Minibinder design against bacterial ribosomal protein uL10

Target, bacterial large ribosomal subunit protein uL10 (possibly one domain of it): MKRSEKEKIVEVLHEKFSRSRAMLLTDFRGLNMTATNELRSQLRGASVEYRVVKNTLISRAAEGTDMALLKEYLFGPCAVALSYEDPLAPAKILMKFCENNPALEVKAGVVEGRAVDLAGIKRLSILPSHDVLLMQFLFLMNAPSTGLVMVLSGVMRNFMGVLEAIKRQKEGDQTDN

Starting binder, 74 residues: DSDEFFEALKDLLEQLLAEADEIDEEEKEEFIQELIAYYEDLKKTGMSEQAKMIKLAKMLIRLMTKVIIAVISN

Co-folded model of the target and the binder:
Amino acid sequence: MKRSEKEKIVEVLHEKFSRSRAMLLTDFRGLNMTATNELRSQLRGASVEYRVVKNTLISRAAEGTDMALLKEYLFGPCAVALSYEDPLAPAKILMKFCENNPALEVKAGVVEGRAVDLAGIKRLSILPSHDVLLMQFLFLMNAPSTGLVMVLSGVMRNFMGVLEAIKRQKEGDQTDN
Amino acid sequence: DSDEFFEALKDLLEQLLAEADEIDEEEKEEFIQELIAYYEDLKKTGMSEQAKMIKLAKMLIRLMTKVIIAVISN
Repeated sequence: MKRSEKEKIVEVLHEKFSRSRAMLLTDFRGLNMTATNELRSQLRGASVEYRVVKNTLISRAAEGTDMALLKEYLFGPCAVALSYEDPLAPAKILMKFCENNPALEVKAGVVEGRAVDLAGIKRLSILPSHDVLLMQFLFLMNAPSTGLVMVLSGVMRNFMGVLEAIKRQKEGDQTDN
Repeated sequence: DSDEFFEALKDLLEQLLAEADEIDEEEKEEFIQELIAYYEDLKKTGMSEQAKMIKLAKMLIRLMTKVIIAVISN
């Protein structure tokens, strides 16, 4: 590969890392072609880009972006899932896919500018998808402002429940001895 | 109207942030200012009041998601 071609790849990838809302690193070794094609299809259906990239190119492209937070995870063959709109879509799809395809391993990610390990990605994958549900409720309720607030209060209670679960887990980790 | 709706959404975000002990007060204020700035930009558009309210609701959900991410990452 010519030096100028590598520089173009790095430049393109850097721009993609800079505008992504979520970037998840995976180890795809042992995934057969059928499973790989199915994964790519599911990710494409959610507008998630999935790319196998050499670690040296990822490392170079990550400089000056939030992706640099994942440098310690750049070992072995890596593929990157990139989402530009829905920051939870890669976590949801990849974690569900891993349940049926144990050869796929999610290493870590950057979601909304923050580094998240596998445990954090699992927690994010269970958050409710609110965009579609919210649009359906707003459409069905003929969206007077009072009705919109009531729907959003219900969504907020779901998020509060997730916060309480995180608090209990942290307290259990510190006091379970 | 969208002003009253915005104030209600800001209150919801403040309620969530009050429960996010892992986030310091400066970062909590940044989340609130992000919602304020988003609404100020929406007011510069010519879109309908209903369209503004829908976009505000979507932004609130995104900000609440960011709060959870911040708590998880600490």

The site was a largely helical, hydrophobic surface that included target L138, L152, M156, F159 and L163, bordered by charged target residues such as E112, R114 and K167. The binder met it mainly with helices 1 and 3. All structures and outcomes here were computed, with a prediction rather than an assay deciding each verdict. Each round started from the reference, the best design up to that point. Residues belong to the binder unless marked as the target's.

1. E19N, D21E and K58E were made together. E19 in helix 1 lay against target M160 near the like-charged target E164, and both it and loop residue D21 formed salt bridges with target K167. K58 in helix 3 grazed target L134. The set was predicted to be neutral for binding and was not kept. Both salt bridges disappeared, N19 stayed on target M160, and E58 met target H130. The bridges may have been worth little, or their loss was offset by removing the repulsion.

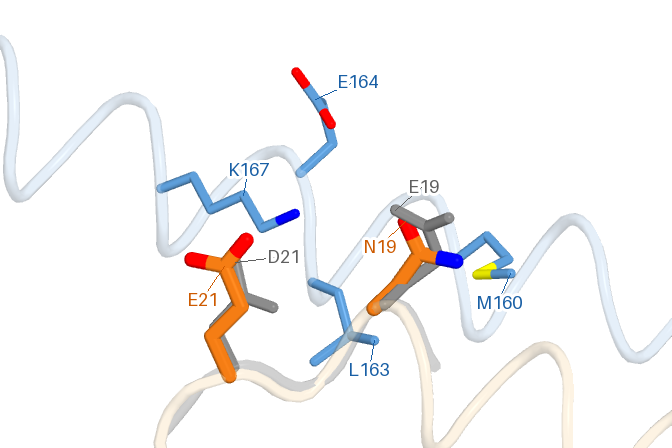
E19N and D21E near target M160, E164 and K167, with old side chains gray, new ones orange and target residues blue. Here and below, any dashes link polar atoms that lie close in one sampled model; a bond that most other predictions lack is treated as absent in the text.

2. Here E27L, R62I and A70K were examined. E27 in helix 2 paired with target R114, which A70 in helix 3 also touched. R62, in the same helix, paired with target E112 beside target R21. Predicted binding was essentially unaffected, and the reference stood. L27 had no steady contact, I62 rested on target H130, and K70 placed a positive charge beside target R114. These salt bridges also seemed dispensable, although opposing effects could have cancelled.

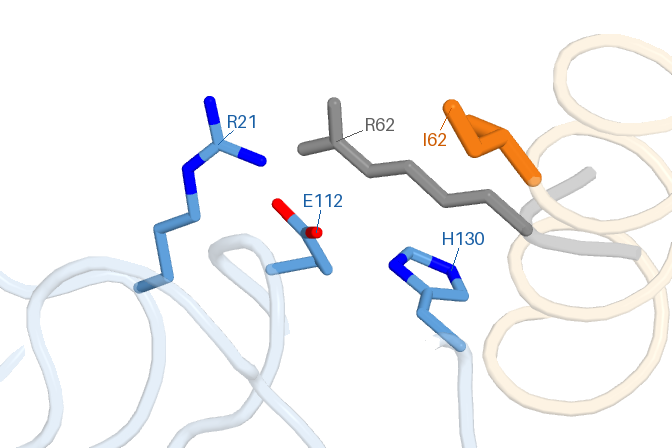
R62I with target R21, E112 and H130.

3. L16A shortened a helix 1 leucine that lay against target F159, M160 and L163. With it in place, modelled binding was weaker than for the reference, and it was dropped. The binder could no longer be placed with confidence. Alanine was probably too short to cover this hydrophobic patch.

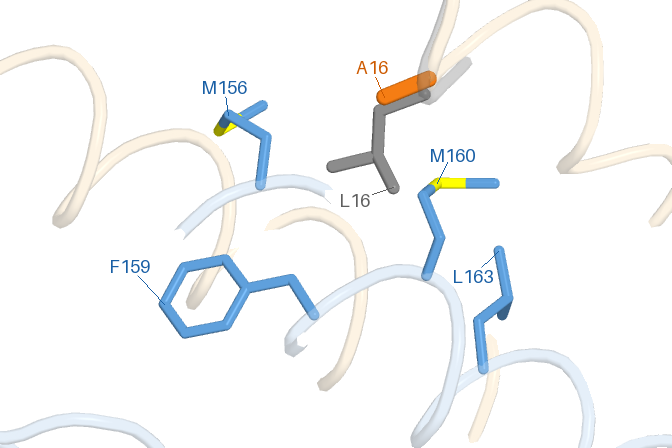
L16A with target M156, F159, M160 and L163.

4. E19A replaced the glutamate that touched target M160, paired with target K167 and sat near target E164. The predicted effect was stronger binding, and this became the reference. A19 kept the contact with target M160 and a backbone hydrogen bond to target K167. Shedding a repulsive charge for a small, helix-favoring residue plausibly outweighed the lost salt bridge.

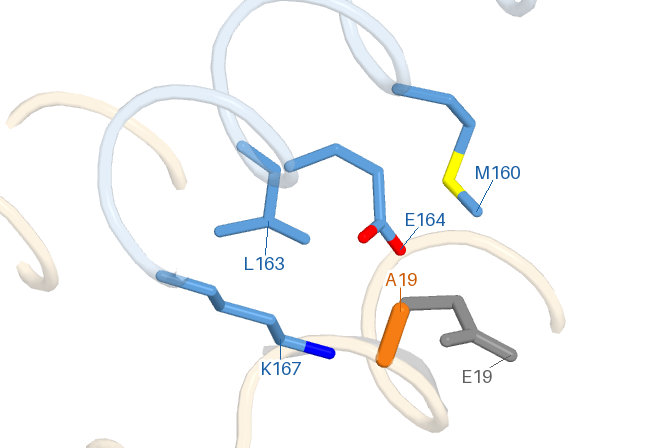
E19A with target M160, E164 and K167.

5. A20L, I61T and R62K were combined. Loop residue A20 just reached target L163, I61 in helix 3 lay against target H130, L133 and L152, and R62 paired with target E112. The combination was predicted to be highly unfavorable for binding and was discarded. No reliable binding arrangement emerged. A polar threonine among hydrophobic neighbors was a reasonable suspect, but the changes were not separated.

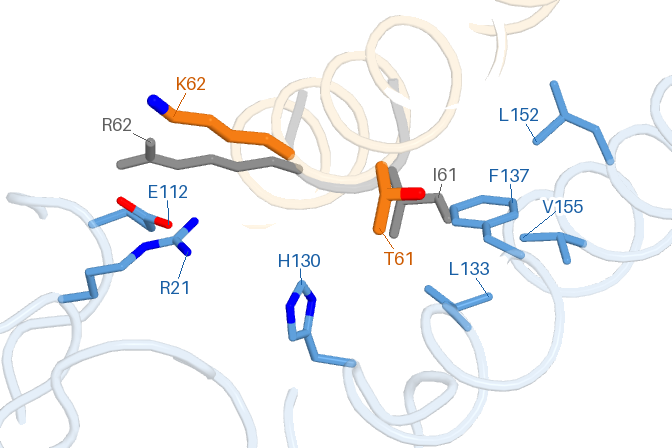
I61T and R62K with target R21, E112, H130, L133 and L152.

6. Here I68V was examined, removing one carbon from a helix 3 side chain that touched target L127, F159 and L163. Computed binding was enhanced, and the change was carried forward. V68 kept the same partners, while A19 lost its backbone hydrogen bond to target K167. The contacts did not explain the gain, though valine may have fitted a tight space more easily.

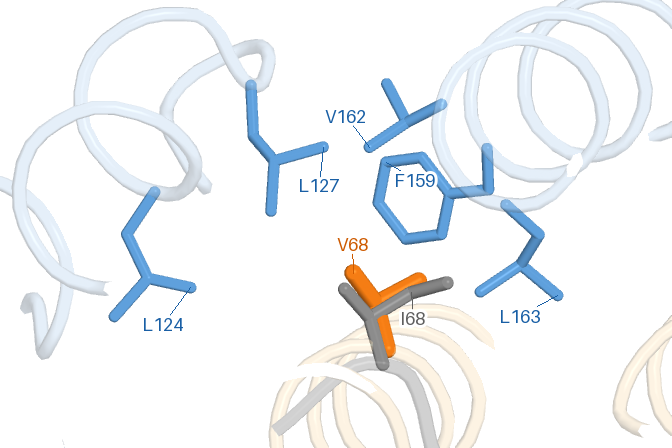
I68V with target L127, F159 and L163.

7. A19L, I54V, M64L and K66Q went in together. A19 touched target M160. In helix 3, I54 touched target L138 and M141, M64 touched target M156 and F159, and K66 touched target E112. With these in place, predicted binding was weaker, and the reference stayed. L19, V54 and Q66 kept their partners, but L64 lost target M156. Helix 1 gained contacts with that residue while losing target V149 and S153. Poorer coverage at position 64 may have contributed.

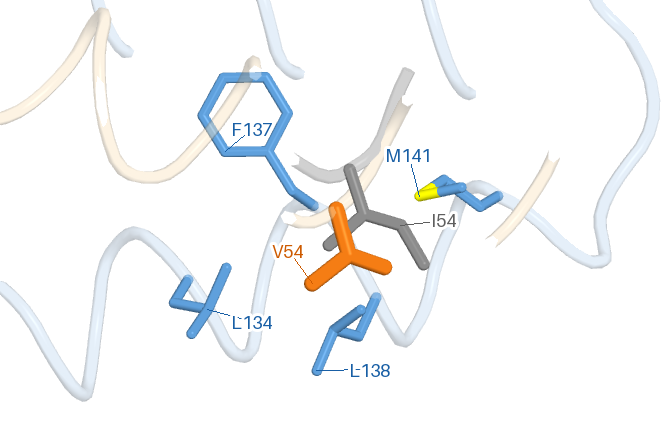
I54V with target L134, F137, L138 and M141.

8. L60F enlarged a helix 3 residue that rested on target L152. The predicted effect was weaker binding, so L60 was retained. F60 scarcely reached that leucine, and F5, M53 and A57 lost contacts with target L148, S145 and L152, respectively. The ring probably disturbed the seating of its neighbors.

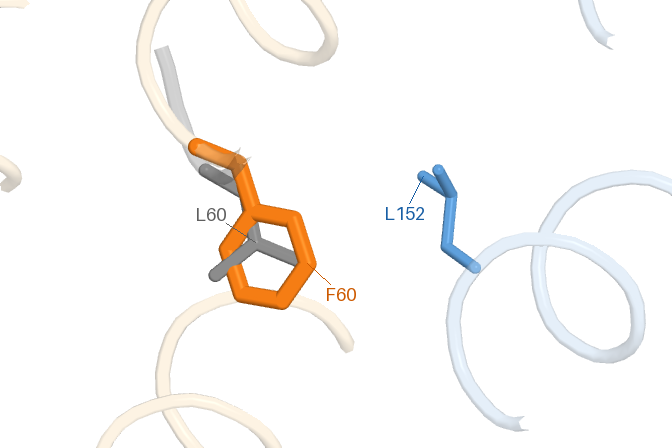
L60F with target L152.

9. Y38F, K55E and M64F were made together. Y38 in helix 2 and K55 in helix 3 had no steady target contact, while M64 lay on target M156 and F159. The set was predicted to be favorable for binding and became the reference. F64 added target V155 to those partners, L16 gained target M156, and F38 and E55 stayed off the interface. The ring probably filled this hydrophobic patch more fully, although its effect was not isolated.

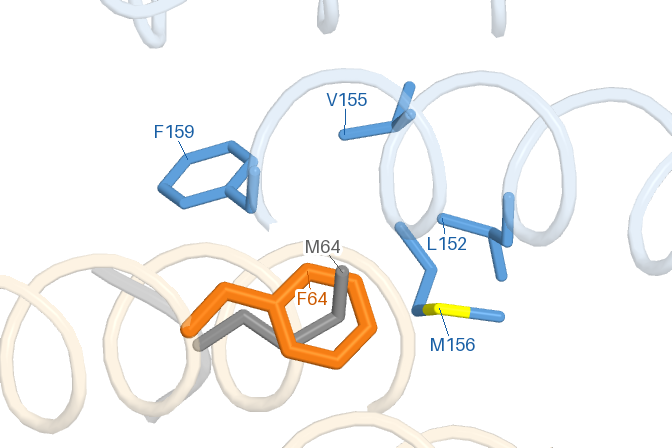
M64F with target V155, M156 and F159.

10. Here A8Q, K58A and R62I were examined. A8 in helix 1 touched target V149, K58 lay along target L134, and R62 paired with target E112. Modelled binding was diminished, and none was kept. Q8 held its contact, but A58 and I62 made only glancing ones, and the salt bridge was gone. Since R62I had been tolerated in round 2, the loss may have depended on the accompanying changes.

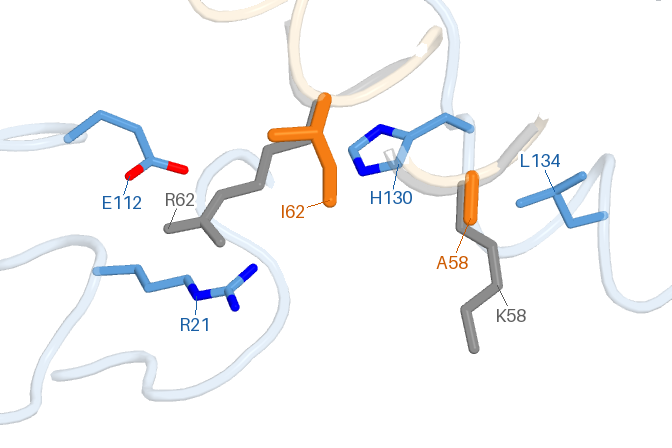
R62I and K58A with target R21, E112, H130 and L134.

11. L12S, I32V, I69V and V71A each shrank a side chain. L12 in helix 1 touched target L152 and S153, and I32 in helix 2 had no steady contact. Late in helix 3, I69 touched target V111, E112, R114 and L124, and V71 touched target L163. With all four in place, predicted binding was stronger, giving a new reference. S12 only brushed the target, V69 lost target E112, and the A71 backbone hydrogen-bonded to target K170. F5, A20 and E22 gained target F137, L163 and K170, respectively, while helix 1 left target V149. The smaller side chains may collectively have let the binder settle differently.

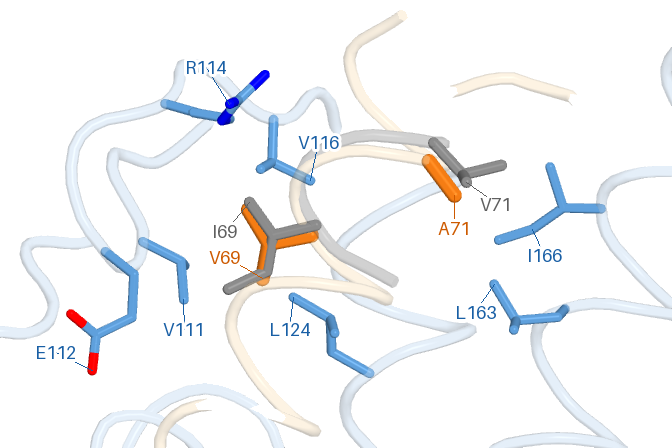
I69V and V71A with target V111, E112, R114, L124 and L163.

12. A20L, E22D, F64I and T65I were combined. In the loop, A20 touched target L163 and E22 touched target K170. F64 covered target V155, M156 and F159, while T65 touched target L88 and hydrogen-bonded to target H130. The predicted effect was much weaker binding, and the set was dropped. D22 gained a salt bridge to target K170, but I64 lost target V155, I65 lost the hydrogen bond, and several helix 1 contacts vanished. Removing the ring and the hydroxyl plausibly hurt. A20L, also present in round 5, could not be excluded.

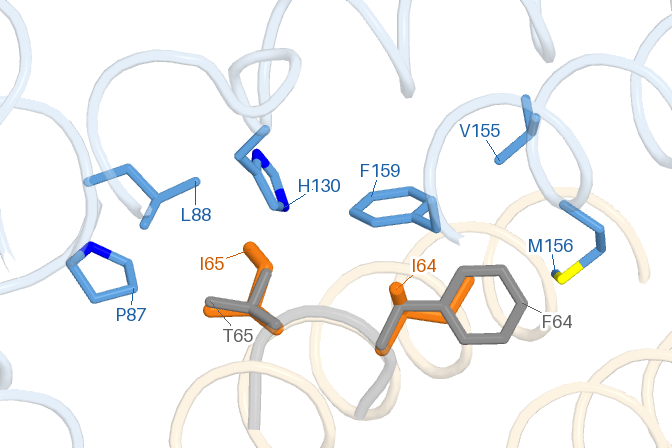
F64I and T65I with target L88, H130, V155, M156 and F159.

13. V68I restored the original residue where valine touched target F159, V162 and L163. It was predicted to be unfavorable for binding, so valine stayed. I68 additionally reached target L124 and L127, while Q15 lost target M156. Together with round 6, this suggested that the extra carbon crowded the interface despite touching more of it.

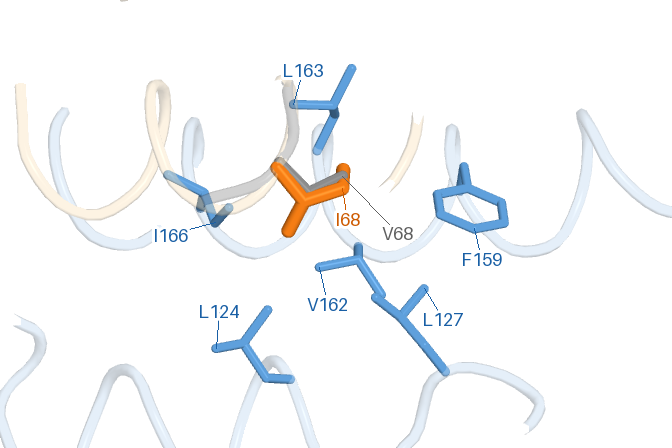
V68I with target L124, L127, F159, V162 and L163.

14. Here M47L was examined, at a loop position with no steady target contact. Predicted binding was about the same, and the reference was unchanged. L47 also stayed clear of the target, which probably explained the indifference.

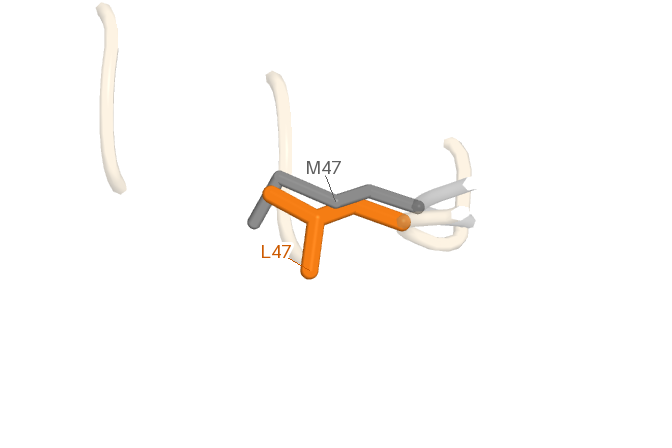
M47L, with no target residue close enough to be drawn.

15. I61L moved the branch point of a side chain that lay against target H130, L133, L134 and F137. With it in place, computed binding was weaker than for the reference, which stood. L61 kept the three hydrophobic partners but lost target H130. As the two residues are the same size, shape probably made the difference.

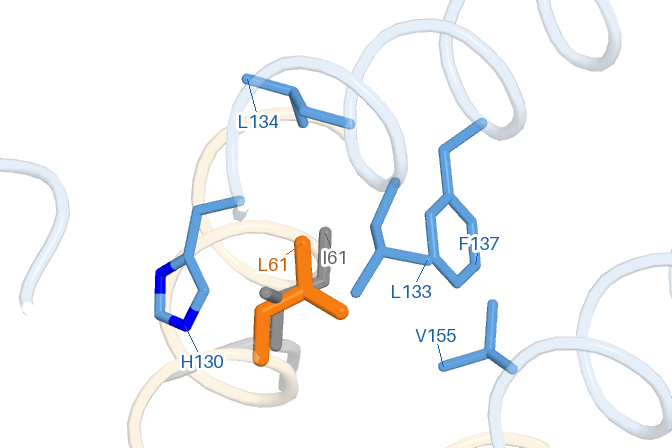
I61L with target H130, L133, L134 and F137.

16. I61Y replaced the same isoleucine, amid target H130, L133, L134 and F137, with an aromatic residue. The predicted effect was much weaker binding, and it was discarded. Y61 left target L134 and F137, reached target P87 and F159, and hydrogen-bonded to target D86 and the backbone of target P128 and H130. These bonds apparently could not compensate for leaving the hydrophobic spot that isoleucine fitted.

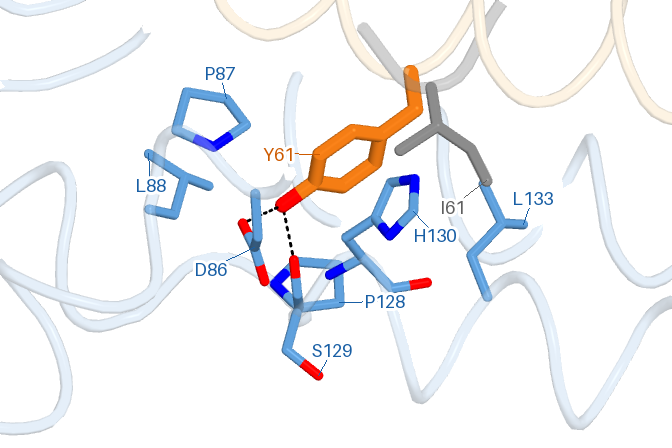
I61Y with target D86, P87, P128, H130 and L133.

17. R62P replaced the helix 3 arginine that lay against target R21 and paired with target E112. It was predicted to be highly unfavorable for binding and was not kept. P62 touched target R21 and H130 without a salt bridge, and F5, L9 and I61 lost contacts. Because isoleucine had been tolerated here in round 2, distortion of the helix by proline was a likelier cause than the lost charge alone.

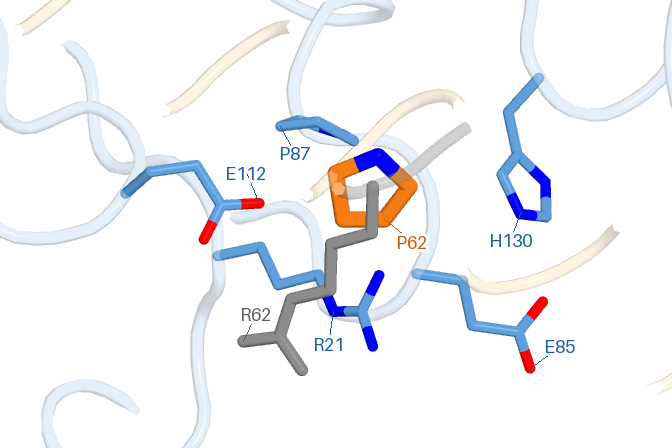
R62P with target R21, E112 and H130.

The best design overall came from round 11 and carried L12S, E19A, I32V, Y38F, K55E, M64F, I68V, I69V and V71A. Its interface was modelled with confidence, and its predicted binding was far better than that of the starting binder.

Final binder: DSDEFFEALKDSLEQLLAAADEIDEEEKEEFVQELIAFYEDLKKTGMSEQAKMIELAKMLIRLFTKVVVAAISN

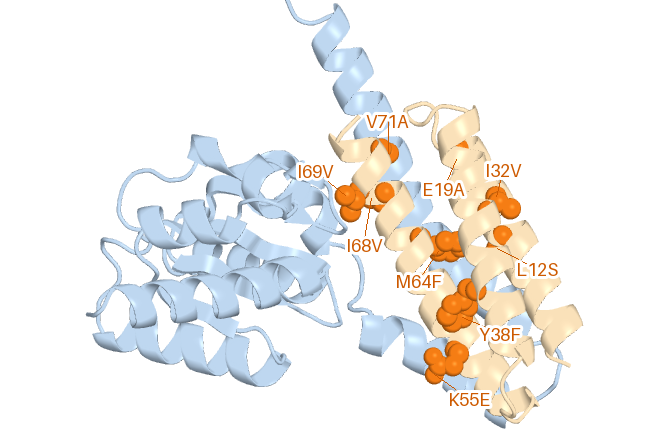
The final complex, with the target pale blue, the binder pale orange and side chains that differ from the start as orange spheres.

For this target, the predictions favored closely fitted hydrophobic side chains on helices 1 and 3. Single changes supported leucine at 16 against target F159, M160 and L163, leucine at 60, and isoleucine at 61 against target H130, L133, L134 and F137. They also supported valine at 68 against target F159, V162 and L163, and a small uncharged residue at 19 near target E164.

Grouped changes gave less certain support to phenylalanine at 64 over target V155, M156 and F159, threonine at 65 for a hydrogen bond to target H130, and smaller residues at 12, 69 and 71. The salt bridges from D21, E27 and R62 remained, but none appeared essential.

The predictions argued against truncating L16, adding bulk at 60 or 68, reshaping I61, and putting proline at 62 within helix 3. Extra contacts or hydrogen bonds did not improve predicted binding when they appeared to come at the expense of hydrophobic fit.